The target was a small protein of the DUF2190 family. Its binding site spanned several strands and their adjoining loops, where aliphatic side chains and tryptophans lay among charged residues and backbone groups available for hydrogen bonding.

Target sequence: MAKNQKYPENKHIALTADKAYKSGQAVAIGAYRGVALIDAEQGDRVTVWLDGSWEIDVTGALTEGQVVYLGSSGLTATANDTPWGVSNQAKATGTGPAEVAPFGMLAPSAGGSGE

The starting design, a minibinder of 73 residues: NKYRKGGRTYFLHEIELRRDGERLDLFAEFIEENGRIFFIEAFDAKEAENVPMSEAEQEYLLREFLEWLRRNQ

Structure prediction before any mutation:
């Protein structure tokens, strides 16, 4: 067994908030993608949960397994530069709740030619 | 707060615990199995550091959460 493990699961972390957050809000800070557990102001520490699935409002139509993105007004089906996670369910157009799962920690880009 | 993972339901509930005259602001995590709820762990609400809980403290946190659930159905 490796002797350098600090935590067996990396499921939550305290991060420095880059803006204000409310409890339950989707978070994208650096490569982390998760859900804020507490209210925080910009510059405060915010506890962010990195796994599981959550019921969060998403704007736009979704299909099961579709990537959701974080926009200025919250989660959206419309692609942008901030992928956040996936939707576990289909949803009609409009803004409404969906079961979504954050990516947790983003992997390096997969879009490079050949790898 | 409630989330799902691996087909199981988990709860994250903020609870104040008094220990040696100090006030601890914690999130306690619980899992629901077959209609029963079990304590998993607690962590500091702001620093996200796991806080070891004695057996008595675990029972207190579980009772507080179950009481909250009963009141909030």
């Amino acid at each position: 067994m490796a002797k350098n493990q600090k935590y067996p699961e990396n499921k939550h972390i305290a991060l420095t908030a880059d803006k204000a957050y409310k409890s339950g809000q989707a978070v994208a800070i650096g490569a982390y993608r998760g859900v804020a557990l507490i209210d925080a102001e910009q510059g405060d520490r915010v506890t962010v949960w990195l796994d599981g699935s959550w019921e969060i409002d998403v704007t736009g139509a979704l299909t099961e397994g579709q990537v959701v993105y974080l926009g200025s007004s919250g989660l959206t089906a419309t692609a942008n530069d901030t992928p956040w996670g996936v939707s576990n369910q289909a949803k009609a157009t409009g803004t409404g709740p969906a079961e979504v799962a954050p990516f947790g920690m983003l992997a390096p880009s997969a879009g490079g030619s050949g790898e | 707060n409630k989330y799902r993972k691996g087909g199981r339901t988990y709860f994250l509930h903020e609870i104040e615990l008094r220990r040696d005259g100090e006030r601890l602001d914690l999130f306690a995590e619980f899992i629901e199995e077959n209609g029963r709820i079990f304590f998993i762990e607690a962590f500091d609400a702001k620093e996200a550091e796991n806080v070891p809980m004695s057996e008595a403290e675990q029972e207190y946190l579980l009772r507080e959460f179950l009481e909250w659930l009963r009141r909030n159905q």

The structures and binding effects described here, however plausible, were computed and not measured.

At the outset, binder Y3, on the first strand, rested against target W49, G52 and W54, while binder K5 paired with target D51. From the second, third and fourth strands, binder L12, F27 and F43 converged on target L37. Binder E29 and E41 formed salt bridges with target K11, and the loop after the fourth strand ran past target H12, I13, A14 and T47.

The first round tested N1L, which was predicted to be a gain for binding. The asparagine at the start of the binder's first strand had only grazed target S23, L37 and W54, whereas leucine settled against L37. Trading a polar amide for a hydrocarbon probably covered this nonpolar surface at a lower cost in desolvation. The variant became the current lead.

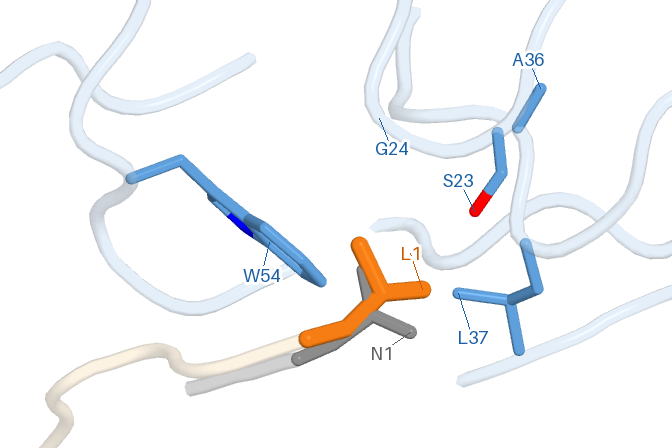
N1L is shown near target S23, L37 and W54, with the old side chain in gray, the new one in orange and target residues in blue. In every panel, a dashed line is a polar contact in that particular model; the text counts only contacts that most of the models share.

For A48S, binding was expected to rise. The binder's loop alanine had touched target I13 and A14 and made a backbone hydrogen bond to H12. Serine kept these contacts, reached target T47, and added hydrogen bonds to H12 and the backbone of I13. Nearby, binder E41, K46 and E47 gained contacts, though binder E49 lost its bond to target Y7. A hydroxyl apparently satisfied polar groups here while adding little bulk, and the edit was kept.

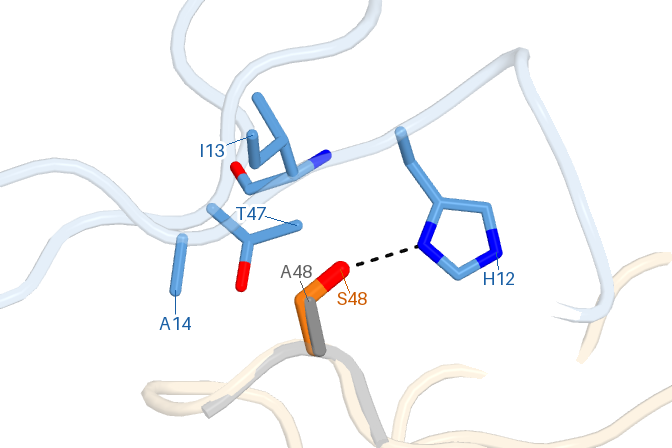
A48S is shown with target H12, I13, A14 and T47.

E29K was tried next, and predicted binding dropped. Lysine on the binder's third strand still lay against target W49, but the salt bridge to target K11 was gone, and binder E41 lost its links to target K11 and H12. A positive charge placed beside the target's lysine probably disturbed the whole polar cluster. The current lead retained E29.

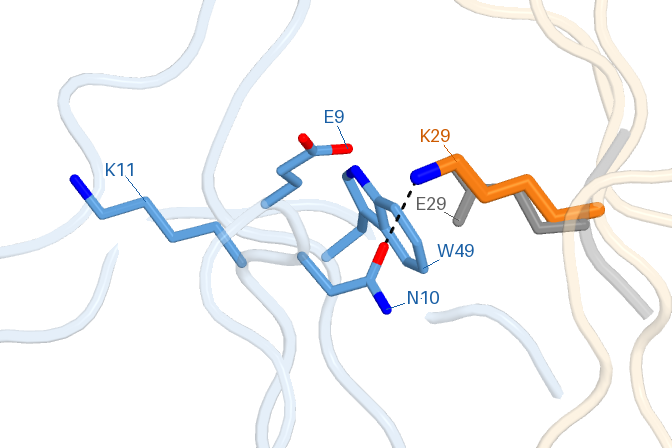
E29K is shown beside target K11 and W49.

Computationally, the binder carrying E14R bound more favorably than the current lead. Both side chains at this second-strand position merely skimmed target I38, and binder K46 lost a backbone hydrogen bond to target T47, so the contacts did not explain the gain. A longer-range effect of reversing the charge was one possibility. The arginine was carried forward.

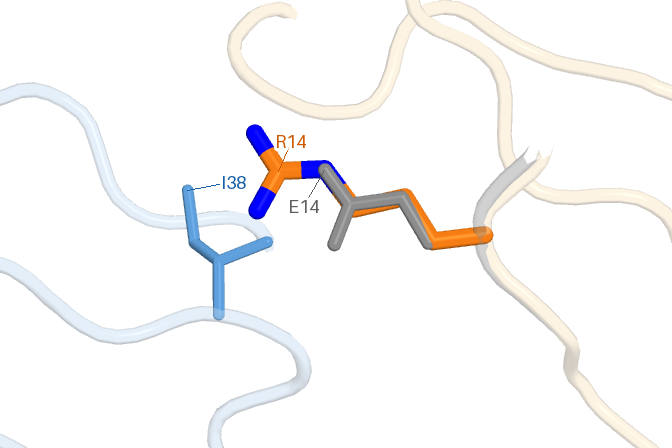
E14R is shown with target I38.

L1I amounted to a predicted loss for binding. Isoleucine preserved the contact with target L37 and even added one with target W54. Branching next to the backbone may have made its fit less comfortable than that of leucine, but the contacts offered no clear cause. Touching more of the target was no guarantee of improvement, and leucine stayed.

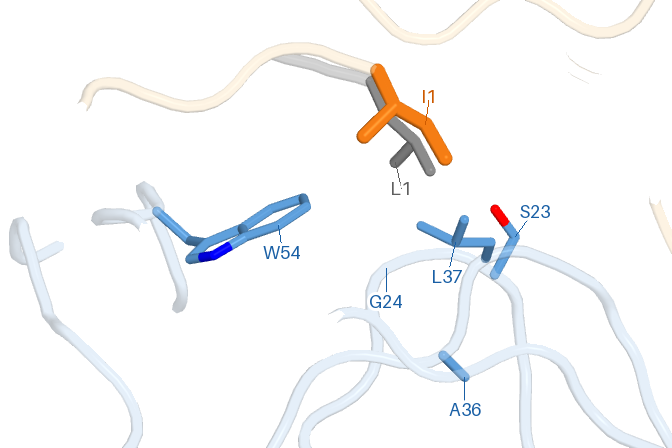
L1I is shown near target L37 and W54.

With K46N, binding was expected to hold. The binder's loop lysine had leaned on target I38, while the shorter asparagine made only glancing contact with target A14, I38, R45 and T47. Binder E47 also ceased to pack against target R45. These contacts seemed to contribute little, and the edit was not adopted.

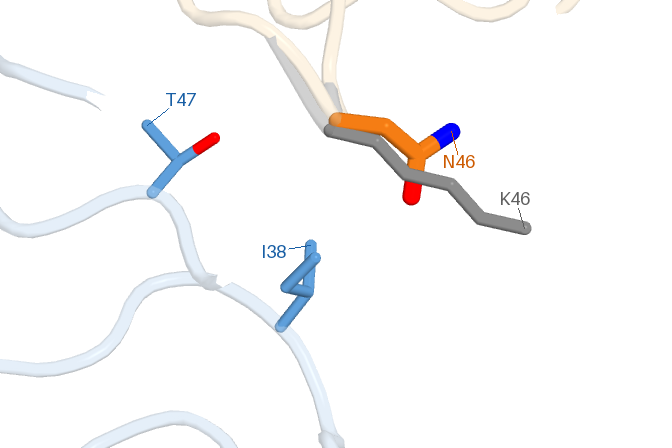
K46N is shown with target I38 and T47.

When F43I was tried, modelled binding fell. The phenylalanine on the binder's fourth strand had spanned target H12, L37, T47 and W49. Isoleucine reached only H12 and W49, and binder E41 lost its hydrogen bond to target H12. Hydrophobic character alone appeared insufficient where a broad aromatic ring had bridged neighboring parts of the site. F43 remained.

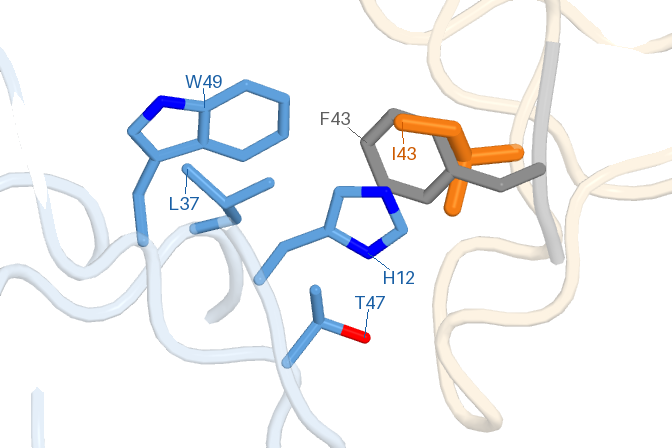
F43I is shown among target H12, L37, T47 and W49.

The binder carrying R14P was computed to bind less well than the current lead. Arginine had made only marginal contact with target I38, and proline had no lasting contact at all. Binder N50 also lost a hydrogen bond to target H12. Because proline lacks an amide hydrogen and restricts the backbone, distortion of the binder's second strand was a likely cause. The edit was discarded.

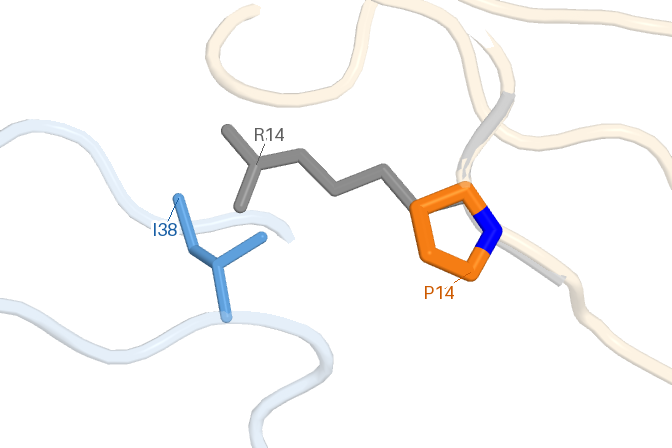
R14P is shown near target I38.

E47A proved neutral for predicted binding. The binder's loop glutamate had lain against target R45 and formed a salt bridge with it, whereas alanine just brushed target A14. Binder F43 and K46 also slipped off target T47 and I38, respectively. An ion pair in a loop can return little more than it costs in desolvation and lost flexibility, which may have been true here. The current lead was unchanged.

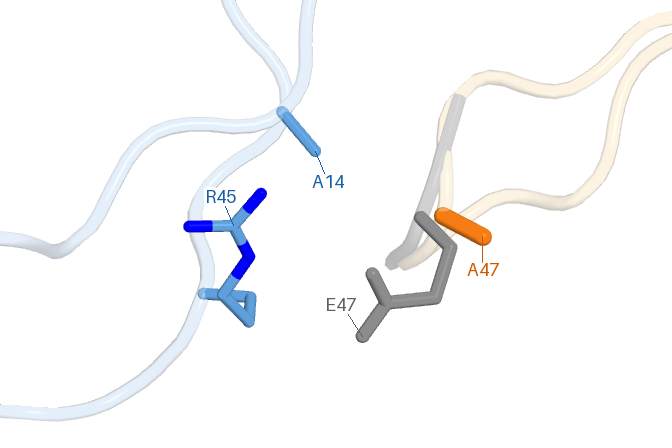
E47A is shown with target A14 and R45.

For R4M, the prediction was that binding would stay level. Arginine on the binder's first strand had met target S53 through a hydrogen bond between the two backbones, and methionine made the same bond. The tolerance was consistent with an interaction belonging to the main chain, which either residue could supply. R4 was left in place.

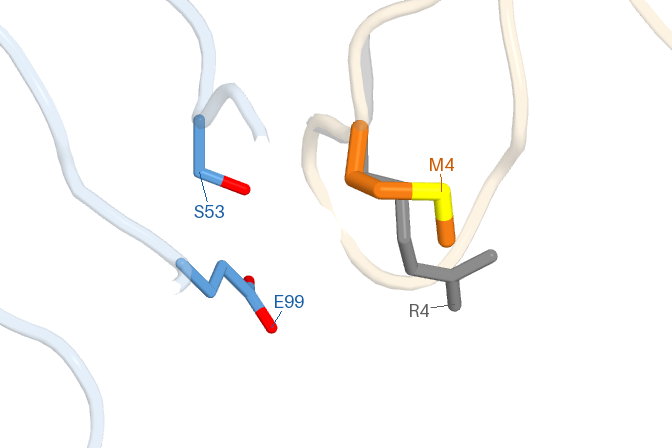
R4M is shown with target S53 and E99.

The next round tried A45F, and predicted binding dropped sharply. The binder's loop kept its backbone hydrogen bond to target T47, and the new ring reached target I38. However, binder K46 lost contact with I38, binder F43 with T47, and binder E41 its bond to target H12. The ring probably found room only by displacing its neighbors. Alanine was retained.

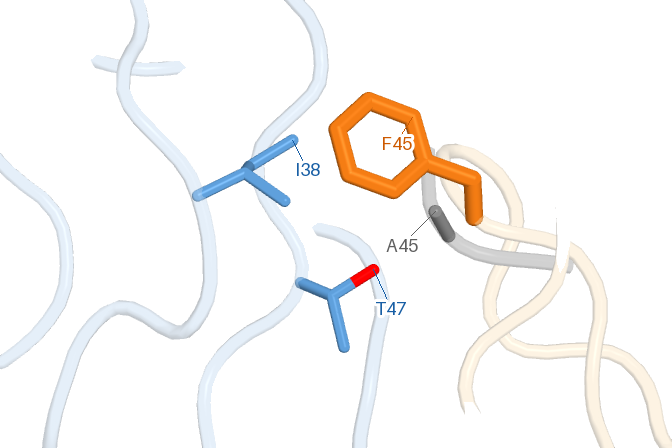
A45F is shown beside target I38 and T47.

In the computed complex, the binder carrying S48Y bound far less favorably than the current lead. Tyrosine lay against target Y7, H12 and I13 and kept the backbone bond to H12, but it gave up serine's side-chain hydrogen bonds and its contacts with target A14 and T47. Binder E41 and N50 also lost their bonds to H12. A hydroxyl at the far end of a ring apparently could not replace one held close to the backbone, and the edit was dropped.

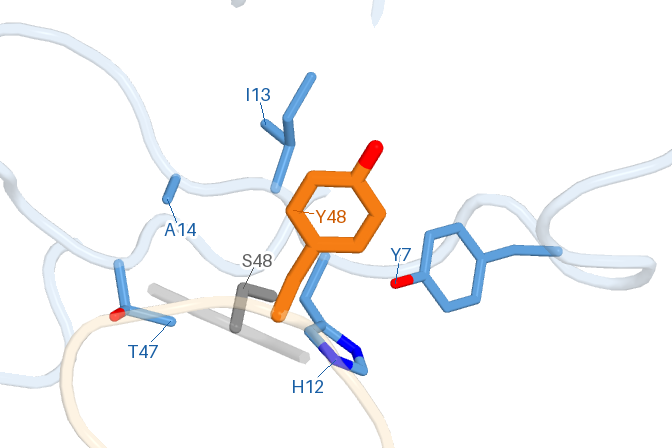
S48Y is shown with target Y7, H12, I13, A14 and T47.

F27I registered as a gain in predicted binding. Phenylalanine on the binder's third strand had covered target L37 and I38. Isoleucine touched only L37, but binder R14 and A45 now closed onto I38, and the backbone of binder D44 bonded to target T47. The smaller residue, well suited to a strand, may have let its neighbors seat more closely. The gain came even though binder E41 and N50 lost their bonds to target H12 and binder K46 left I38. This variant became the current lead.

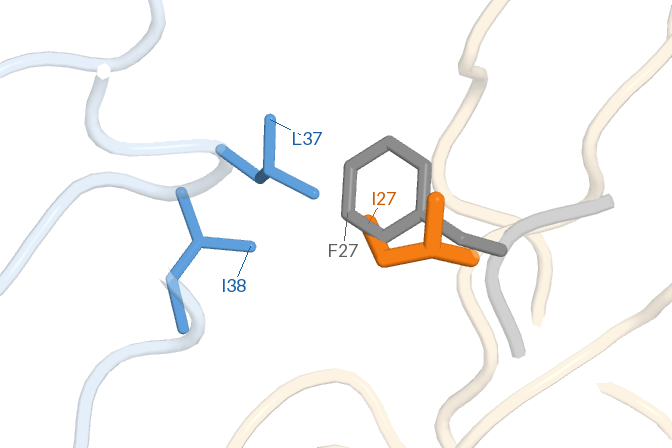
F27I is shown beside target L37 and I38.

For S48Q, binding was expected to fall. Glutamine touched target Y7 and I13 and bonded to the backbone of H12, but lost serine's bond to the I13 backbone and its hold on target A14 and T47. Binder D44 and A45 each lost a backbone hydrogen bond to T47 as well. Although polar, the longer side chain seemed to push the loop out of position, so serine stayed.

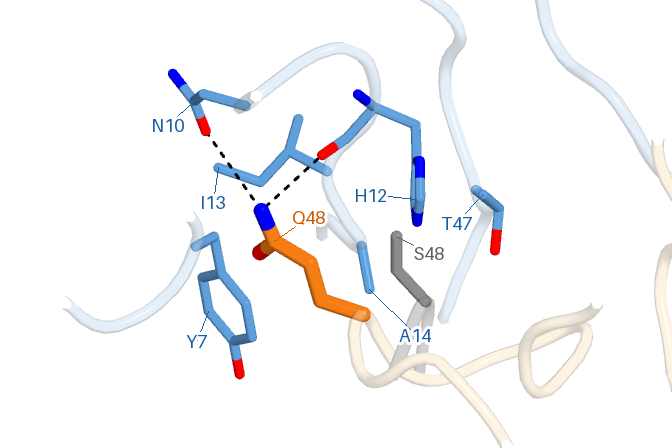
S48Q is shown near target Y7, H12, I13, A14 and T47.

F43N was tried, and computed binding declined. Where the binder's ring had covered target H12, L37, T47 and W49, asparagine scarcely reached H12, and the salt bridge between binder E41 and target K11 disappeared. Taken with the isoleucine result, this suggested that the position needed a large, flat surface that neither smaller residue could provide. Phenylalanine was kept.

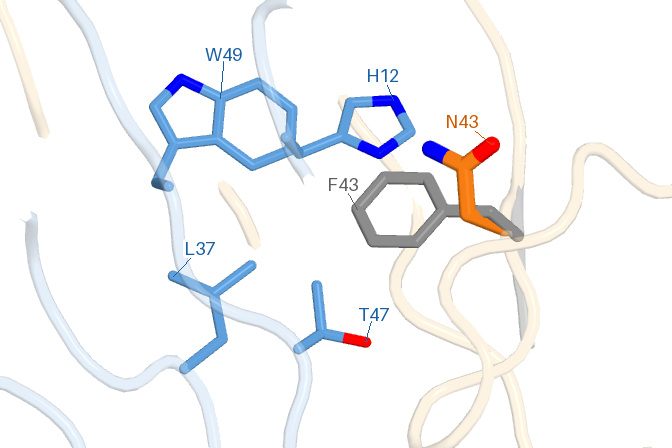
F43N is shown with target H12, L37, T47 and W49.

Computationally, the binder carrying I27V bound comparably to the current lead. Isoleucine had sat against target L37, while valine, shorter by a carbon, only grazed L37 and I38. Binder L1 meanwhile gained contact with target W54. The result fitted the idea that removing the ring at position 27 had mattered more than the contact made by its replacement. I27 was retained.

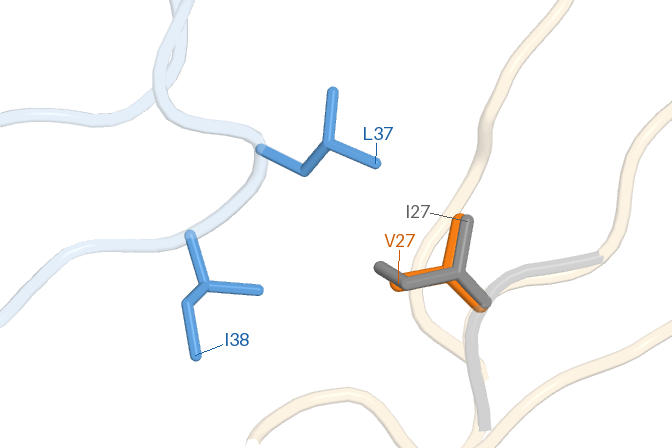
I27V is shown near target L37 and I38.

A45R was a large loss for predicted binding. Arginine still touched target I38 and kept a backbone hydrogen bond to target T47, but alanine's pairing with the T47 main chain was broken. Binder D44 lost its bond to T47, and binder R14 and K46 came away from target I38 and R45, respectively. New contacts from binder L1, R4 and N50 did not compensate. Since an aromatic and a charged replacement had both fared badly, bulk was the likely common cause, and the edit was rejected.

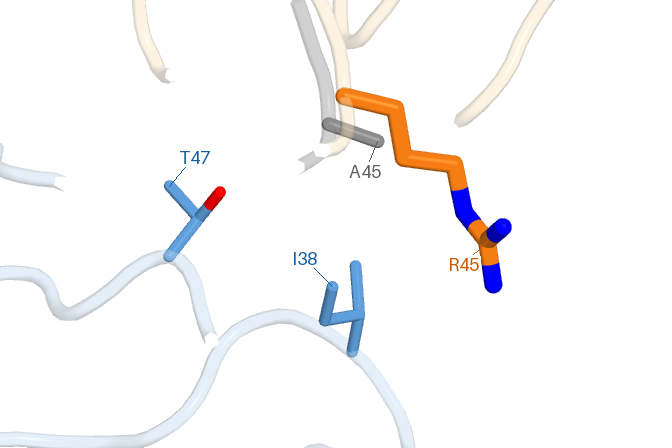
A45R is shown with target I38 and T47.

The best design overall carried N1L/E14R/F27I/A48S. It was predicted to bind far better than the starting design, and its interface was modelled with confidence.

Final sequence: LKYRKGGRTYFLHRIELRRDGERLDLIAEFIEENGRIFFIEAFDAKESENVPMSEAEQEYLLREFLEWLRRNQ

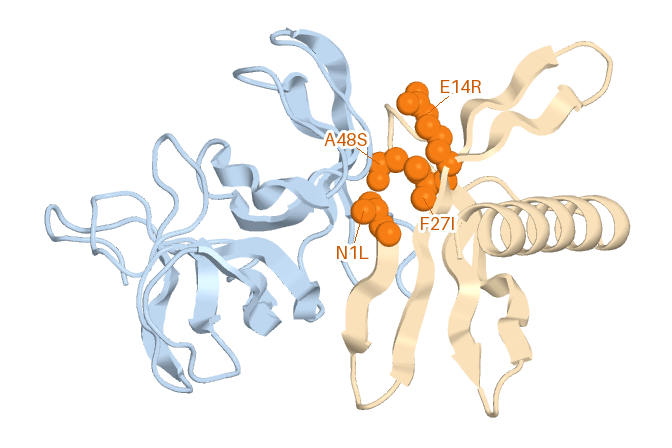
The whole final complex is shown with the target in pale blue, the binder in pale orange and the side chains that differ from the start as orange spheres.

Taken together, the predictions favored a binder that covered target L37 and W49 with nonpolar side chains of suitable shape. This meant a broad aromatic ring at binder position 43, leucine in preference to asparagine or isoleucine at position 1, and isoleucine or valine in place of phenylalanine at position 27. Binder Y3 and L12 completed this surface, although neither was varied. Among the charged positions, the predictions favored glutamate at 29, alongside binder E41 and facing target K11, and arginine at 14 for less certain reasons. Binder positions 4, 46 and 47 each tolerated the one substitution tried.

In the binder's loop, the predictions favored small residues: alanine at 45, with its backbone paired to target T47, and serine at 48, with its hydroxyl bonded to target H12 and the backbone of I13. Bulky side chains at these two positions produced the largest predicted losses and were the chief thing to avoid, followed by a positive charge facing target K11, a smaller residue at binder position 43, and proline at position 14 in the second strand.